Design review of an antibody Fv against Pseudomonas syringae Hfq

The starting design was an antibody Fv modelled across the strands, adjoining loops and a short helix of Hfq, an RNA-binding protein from Pseudomonas syringae pv. tomato. Every structure and binding outcome here came from computation, with no experimental measurement behind it.

Target sequence: MSKGHSLQDPYLNTLRKEKVGVSIYLVNGIKLQGTIESFDQFVILLKNTVSQMVYKHAISTVVPVRPIRLPSATDADGADAEPGNA

Starting design: VH: QVQLVQSGAEVKKPGASVKVSCKASGYTFTSSIIHWVRQAPGQGLEWMGYIHPRFNYAEYNQKFKDRVTMTRDTSTSTVYMELSSLRSEDTAVYYCARLDPKDMSLDYWGQGTLVTVSS VL: DVVMTQSPLSLPVTLGQPASISCRSSQSLLDSDGNNLLHWFQQRPGQSPRRLIYKASNRDSGVPDRFSGSGSGTDFTLKISRVEAEDVGVYYCSQSLQPLLTFGGGTKVEIK

Predicted starting complex, target first:
């Protein structure tokens, strides 16, 4: 899975809406686990026993505990991606 | 232009509380995190915590966790830091600073609020 | 937590001479895009801190080009090529790789 701009859009939103458990691996080797409570352009709020904020730039990879189905696998792969970095 | 304007200096007795305000302008208030940093006389910078106004979510330095509360009011674009059970060692200048989401660094700082705790 | 260590703590320097300040972190400050999330701040006497260098080597707007930042990973340096009287103050490094910010202890630059 990708962590770049795809982490901001349908992928993260699907994980959040379906409450899919995730493992988030940080660039410093730390592994975090929980569900995505909310997110914006630069942070993810991850929830397990407590909530914690994770900077997207510190994430190496996000691994869901189960496969997820993206909203569209067709011509919308880049067309509906909003360039949220402004 | 971005500005962070803090409330005025305060003199407090040990055991009291202080609430410092930081009014933001010149940017979308909910798009950035606000950090609080203090500096005791003649000493370095000490990080106290942050608040993310969009999520109304705060995390604190463990040293202050039981005595500090950070809140915000989106209608006035203002964050607050309240420190309770004051001690003389809490005498310091308290700064708010914005974390720039593009550079992930503290690009604008408030003017500072001196809090003096004396018996 | 990320520990930031600055040296020296005090740096007396002759006007017009170079100054060099070291900052070392307890872990790498490289983010997922290869940026070093290490920043330098200047605090002149009686003033708030001011951003000087961000992401290790980028000068903030209005910062003279005699200031430069370098380094990567865990070892970083702030250099002033020719110290001027207005450069007196305390310099701090800080990291923003993690939400819990940490600062170096500061380096006081003064004219001897």
């Amino acid at each position: 899975m990708s962590k770049g701009h795809s982490l901001q859009d349908p992928y993260l939103n699907t994980l959040r809406k379906e409450k899919v458990g995730v493992s988030i691996y940080l660039v410093n080797g730390i592994k975090l686990q929980g569900t995505i409570e909310s997110f914006d352009q630069f942070v993810i709020l991850l929830k397990n026993t407590v909530s914690q904020m994770v900077y997207k730039h510190a994430i190496s990879t996000v691994v869901p505990v189960r496969p997820i189905r993206l909203p569209s696998a067709t011509d919308a792969d880049g067309a509906d991606a909003e360039p949220g970095n402004a | 232009q971005v500005q962070l304007v803090q409330s005025g200096a305060e003199v407090k007795k040990p055991g009291a509380s202080v609430k410092v305000s930081c009014k933001a302008s010149g940017y979308t208030f909910t798009s950035s995190i606000i950090h609080w940093v203090r500096q005791a006389p003649g000493q370095g910078l000490e990080w106290m915590g942050y608040i993310h106004p969009r999520f109304n979510y705060a995390e604190y330095n463990q040293k202050f966790k039981d005595r500090v509360t950070m809140t915000r009011d989106t209608s006035t674009s203002t964050v607050y830091m309240e420190l309770s059970s004051l001690r003389s060692e809490d005498t310091a200048v308290y700064y708010c600073a914005r974390l720039d989401p593009k550079d992930m660094s503290l690009d604008y700082w408030g003017q500072g609020t001196l809090v003096t705790v004396s018996s | 937590d990320v520990v930031m260590t600055q040296s020296p703590l005090s740096l007396p320097v002759t006007l017009g001479q170079p100054a060099s300040i070291s900052c070392r972190s307890s872990q790498s400050l490289l983010d997922s895009d290869g940026n070093n999330l290490l920043h330098w701040f200047q605090q002149r006497p009686g003033q708030s801190p001011r951003r000087l260098i961000y992401k290790a080597s980028n000068r903030d707007s209005g910062v003279p080009d005699r200031f430069s930042g370098s380094g990567s990973g865990t070892d970083f340096t702030l250099k002033i090529s020719r110290v001027e009287a207005e450069d007196v103050g305390v310099y701090y490094c800080s990291q923003s790789l993690q939400p819990l910010l940490t600062f170096g202890g500061g380096t006081k630059v003064e004219i001897k």

Binder residues carry H: or L: for the heavy or light chain, numbered sequentially along each; unprefixed residues belong to Hfq. In CDR-H2, H:Phe55 lay over Ser38, Phe39, Asp40 and Val43, while H:Tyr50, H:His52 and H:Tyr57 gathered around Met53. CDR-H3 reached Phe42, Tyr55 and His57. The light chain surrounded His57 and extended to Val27 and Asn28. This design was the first reference, the running best on which each round was built.

Round 1 combined H:F55S with L:L97P and was predicted to diminish binding sharply. No reliable pose emerged. Serine removed the ring covering Ser38, Phe39, Asp40 and Val43. Proline replaced a CDR-L3 leucine that had rested against Val27 and Ala58 and hydrogen-bonded to His57 through its backbone. Either lost packing or a constrained loop could have been responsible.

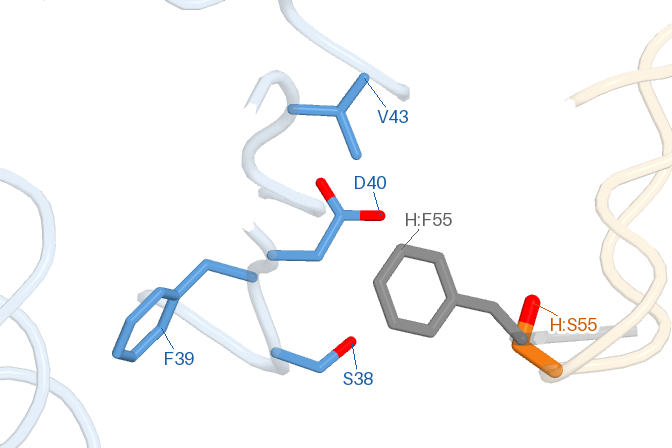
H:F55S laid onto the earlier pose, with the old side chain gray, the new one orange, and target Ser38, Phe39, Asp40 and Val43 blue. These views use one predicted model apiece and draw its polar contacts as dashes; the text follows the consensus of the predictions, so the two can differ.

In round 2, H:H52L and L:P99W came out far behind in the prediction, and the Fv could not be placed confidently. Leucine could not reproduce the hydrogen bond from H:His52 to Asp40, while tryptophan added bulk where proline had fitted against Met53 and Tyr55. This round did not separate their effects.

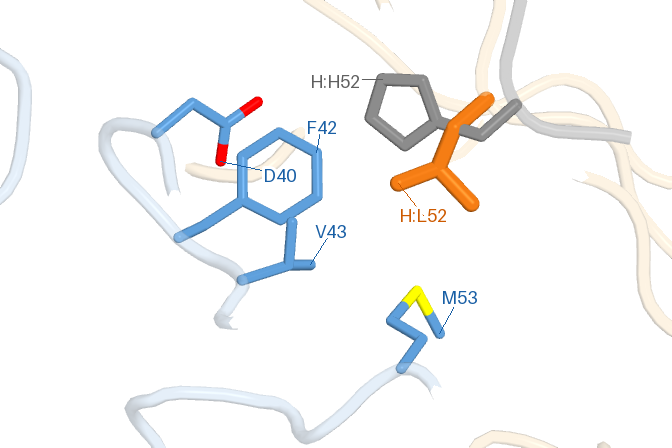
H:H52L with target Asp40, Phe42, Val43 and Met53.

Round 3 introduced L:Q98L, which was expected to enhance affinity. The CDR-L3 glutamine had only grazed Asn28 and Tyr55; leucine grazed those along with Leu26 and Ala58. A nonpolar side chain may have suited this partly hydrophobic edge, although such faint contacts explained little. This variant became the reference.

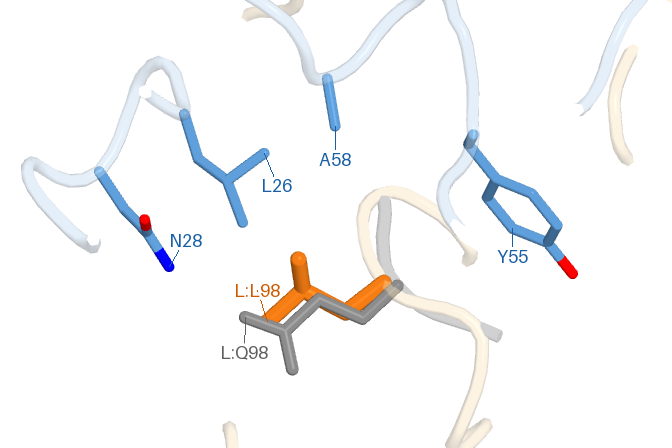
L:Q98L with target Leu26, Asn28, Tyr55 and Ala58.

With H:F55T in round 4, the modelled interaction got much weaker, leaving no dependable pose. In the reference, the phenylalanine spanned Ser38, Phe39, Asp40, Val43 and Leu45. Small, branched threonine probably could not cover that surface as a flat ring did.

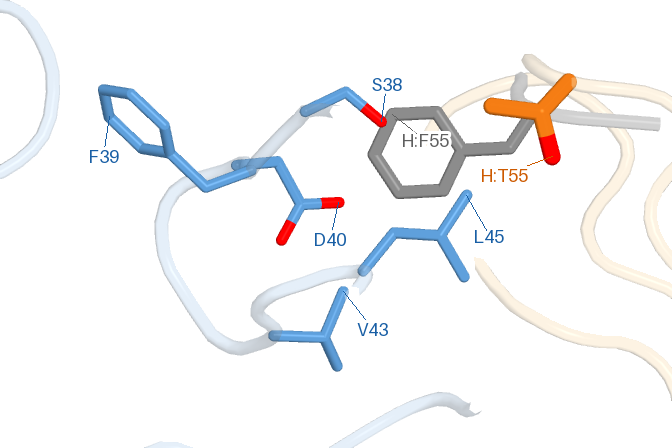
H:F55T laid onto the earlier pose beside target Ser38, Phe39, Asp40, Val43 and Leu45.

Round 5 paired L:S96I with L:P99D, and the modelled interface deteriorated. Isoleucine, like the serine before it, merely brushed Tyr55. Aspartate kept proline's contact with Tyr55 but lost Met53. New contacts appeared elsewhere, from H:Phe55 to Met53, H:Tyr57 to the Met53 backbone and L:Asp31 to His57, without compensating. A charge beside a hydrophobic patch was a plausible cost, though neither mutation was tested alone.

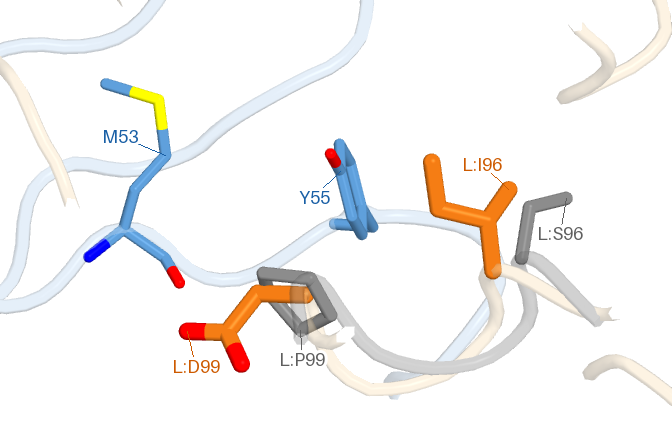
L:P99D and L:S96I with target Met53 and Tyr55.

L:D31Y, in round 6, was expected to reduce affinity greatly. The CDR-L1 aspartate had sat against His57, and the tyrosine variant gave no trustworthy pose. A large ring may have been hard to accommodate where the neighbouring L:Ser32 hydrogen-bonded to the target backbone.

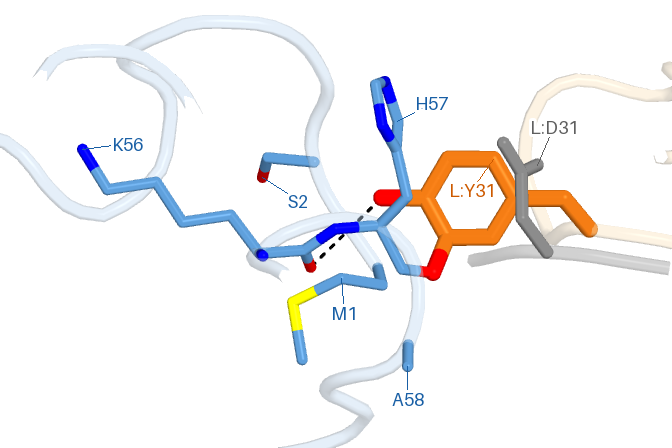
L:D31Y with target Met1, Ser2, Lys56, His57 and Ala58.

Round 7 tried H:Y57F together with L:D31Y and came out behind in the prediction. H:Phe57 still lay against Leu45, Ser51, Gln52 and Met53 but, lacking the hydroxyl, lost the hydrogen bond to the Ser51 backbone. L:Tyr31 reached Val27 as well as His57, while L:Ser32 lost its bonds to the His57 backbone and L:Leu97 left Val27. Elsewhere, H:Arg54 gained a salt bridge with Asp40 and H:Glu59 met Gln52. Tyrosine could therefore fit at L:31, apparently at its neighbours' expense. Why the pair fared less badly than L:D31Y alone remained unclear.

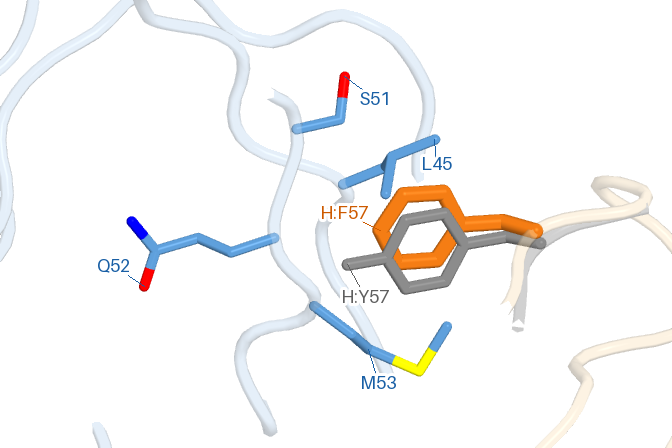
H:Y57F with target Leu45, Ser51, Gln52 and Met53.

The modelled interaction got weaker with H:I33Y in round 8. This CDR-H1 position exchanged its contact with Met53 for one with Val43, and H:Lys102 came to rest on Phe42. The result suggested that compact aliphatic packing against Met53 was worth more than the new contacts.

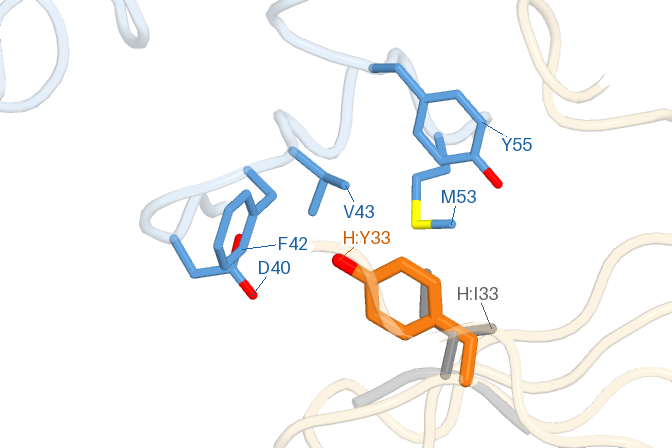
H:I33Y with target Asp40, Phe42, Val43, Met53 and Tyr55.

In round 9, H:R54D and H:K102L were predicted to diminish binding severely, and no convincing pose remained. The arginine had only skimmed Asp40, and the lysine Phe42, so direct contacts did not account for the size of the loss. Repulsion between the new aspartate and Asp40 was one possibility, but the lysine's removal could also have mattered.

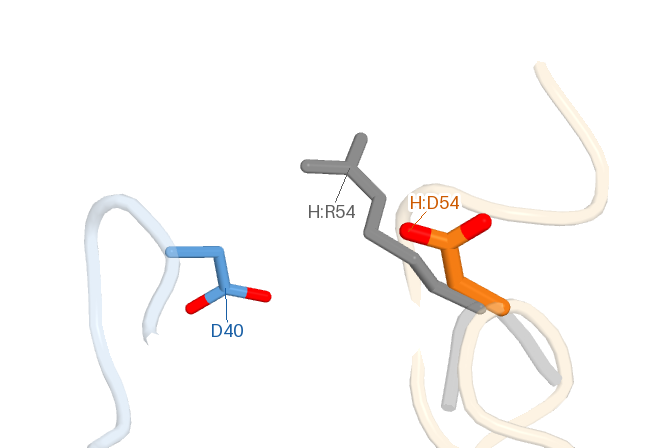
H:R54D laid onto the earlier pose beside target Asp40.

Round 10 tested L:P99W alone, and the modelled interface deteriorated badly. With the proline against Met53 and Tyr55 replaced, the Fv had no reliable placement. Tryptophan may have crowded the site or changed the shape of CDR-L3. This mutation was sufficient for a loss like that in round 2, leaving the effect of H:H52L unknown.

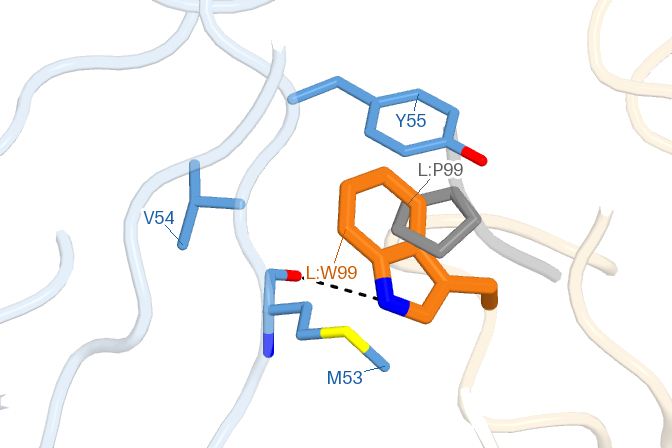
L:P99W with target Met53, Val54 and Tyr55.

H:F55K came out far behind in the prediction for round 11, without a credible pose. Although Asp40 offered a nearby opposite charge, flexible lysine was presumably a poor substitute for a ring over Phe39, Val43 and Leu45. Together with the serine and threonine variants, this pointed to a need for broad hydrophobic coverage.

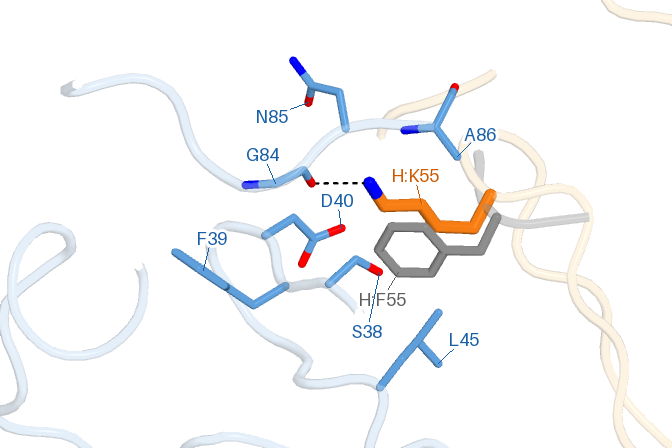
H:F55K with target residues including Ser38, Phe39, Asp40 and Leu45.

Round 12 made L:S32T and left predicted binding essentially unchanged. Threonine preserved serine's hydrogen bonds to the His57 backbone, gave up its contacts with Lys3 and touched Val27 instead. H:Phe55 also picked up Met53. The shared hydroxyl probably made the two residues interchangeable, and the reference kept serine.

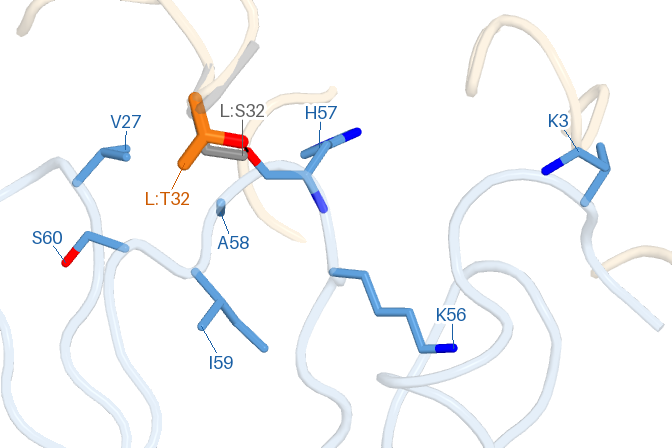
L:S32T with target Lys3, Val27 and Lys56 through Ser60.

In round 13, L:S96R was expected to reduce affinity steeply. Serine had made only glancing contact with Tyr55 in the reference, yet the arginine variant could not be positioned with confidence. The sparse contacts gave no clear reason, though there may have been too little room for a long, charged side chain.

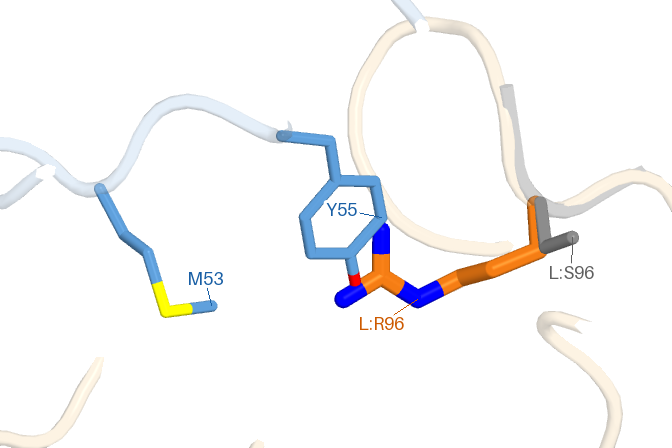
L:S96R laid onto the earlier pose beside target Met53 and Tyr55.

Round 14 combined H:P101Y and L:D31F, and the modelled interaction became far weaker. Aromatic rings replaced both the CDR-H3 proline on Phe42 and the aspartate on His57, and no dependable pose resulted. The loss echoed L:D31Y, but a contribution from the heavy-chain mutation could not be excluded.

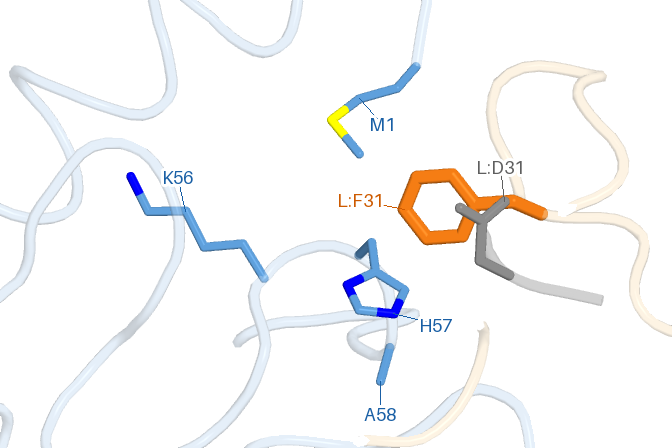
L:D31F with target Met1, Lys56, His57 and Ala58.

Round 15 combined H:M104F and L:S32N, which were predicted to boost binding. Methionine had contacted Tyr55 and His57; phenylalanine kept both and extended to Phe42 and Val43, plausibly filling an aromatic, hydrophobic patch more completely. Asparagine gave up Lys3, retained the backbone-to-backbone bond with His57 and packed against that residue. It also hydrogen-bonded to the backbone of Lys56, His57 and Ile59, a role suited to an amide that can both donate and accept. H:Phe55 gained Met53 too. Neither mutation could be credited separately, and both entered the new reference.

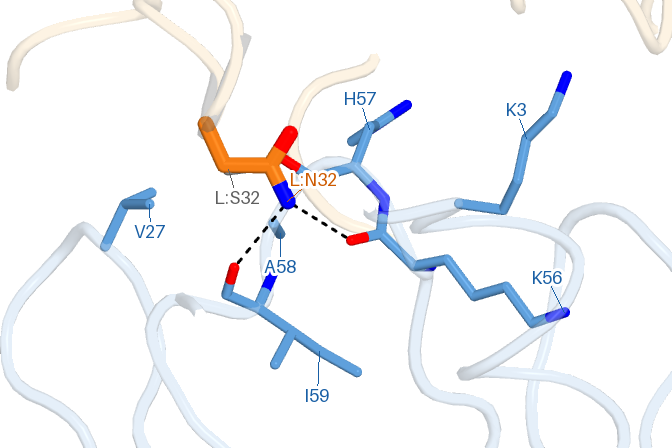
L:S32N with target Lys3, Val27 and Lys56 through Ile59.

With H:L99F and L:D31F in round 16, the design fell far behind in the prediction and lacked a reliable pose. H:Leu99 had scarcely reached Tyr55, whereas L:Asp31 had lain against His57. An aromatic residue at L:31 again accompanied a loss, although extra bulk in CDR-H3 might have shared the blame.

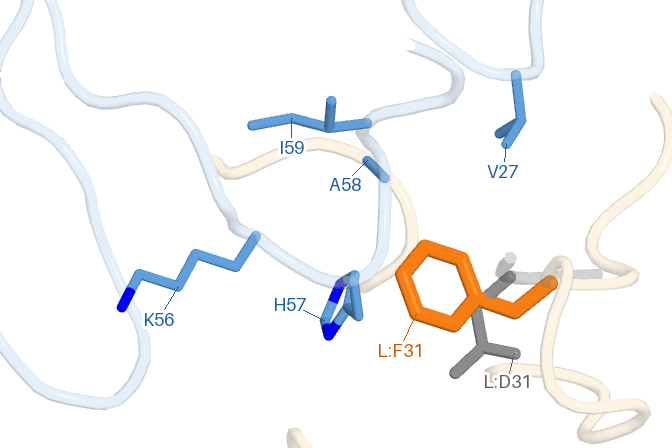
L:D31F laid onto the earlier pose beside target Val27 and Lys56 through Ile59.

H:P101N, in round 17, came out about level in the prediction. Asparagine rested on Phe42 just as proline had, suggesting that this contact did not depend on the proline ring. The mutation was not carried forward.

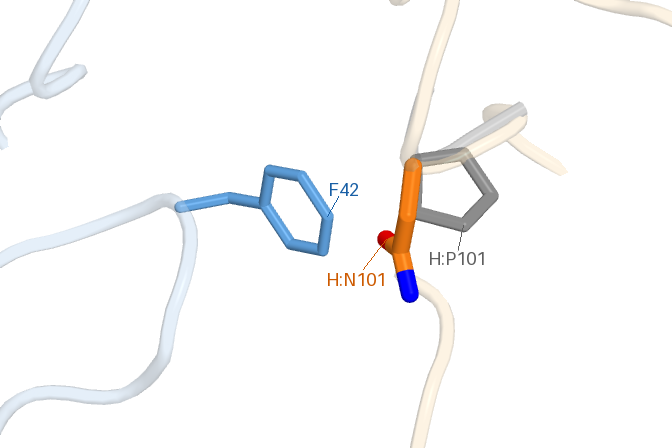
H:P101N with target Phe42.

The best design overall was the reference from round 15, carrying L:Q98L, H:M104F and L:S32N. It came out far ahead of the start in the prediction, with moderate confidence in its modelled interface.

Final design: VH: QVQLVQSGAEVKKPGASVKVSCKASGYTFTSSIIHWVRQAPGQGLEWMGYIHPRFNYAEYNQKFKDRVTMTRDTSTSTVYMELSSLRSEDTAVYYCARLDPKDFSLDYWGQGTLVTVSS VL: DVVMTQSPLSLPVTLGQPASISCRSSQSLLDNDGNNLLHWFQQRPGQSPRRLIYKASNRDSGVPDRFSGSGSGTDFTLKISRVEAEDVGVYYCSQSLLPLLTFGGGTKVEIK

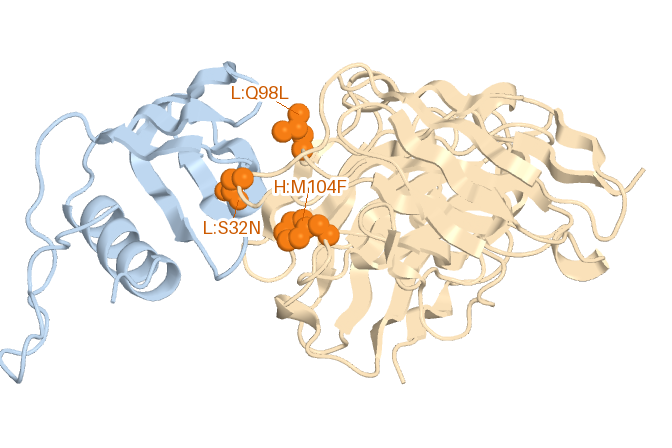
The whole final complex, with the target pale blue, the binder pale orange and side chains that differ from the start as orange spheres.

Taken together, the predictions favored hydrophobic coverage of Hfq's strands alongside hydrogen bonds to the backbone around His57. On the heavy chain, that meant an aromatic ring at H:55, tyrosine at H:57 and compact isoleucine at H:33, with H:Tyr50 and H:His52 also meeting Met53. Phenylalanine at H:104 and asparagine at L:32 were favored as a pair, one spanning Phe42, Val43, Tyr55 and His57, the other bonding to the backbone at Lys56, His57 and Ile59. The light chain otherwise did best with leucine at L:98, with L:Leu97 retained against Val27 and Ala58, and with the small residues L:Asp31, L:Ser96 and L:Pro99. Threonine in place of serine at L:32 and asparagine at H:101 were tolerated. The predictions argued against polar or charged replacements at H:55, aromatics at L:31, tyrosine at H:33, and bulky or charged side chains at L:96 and L:99.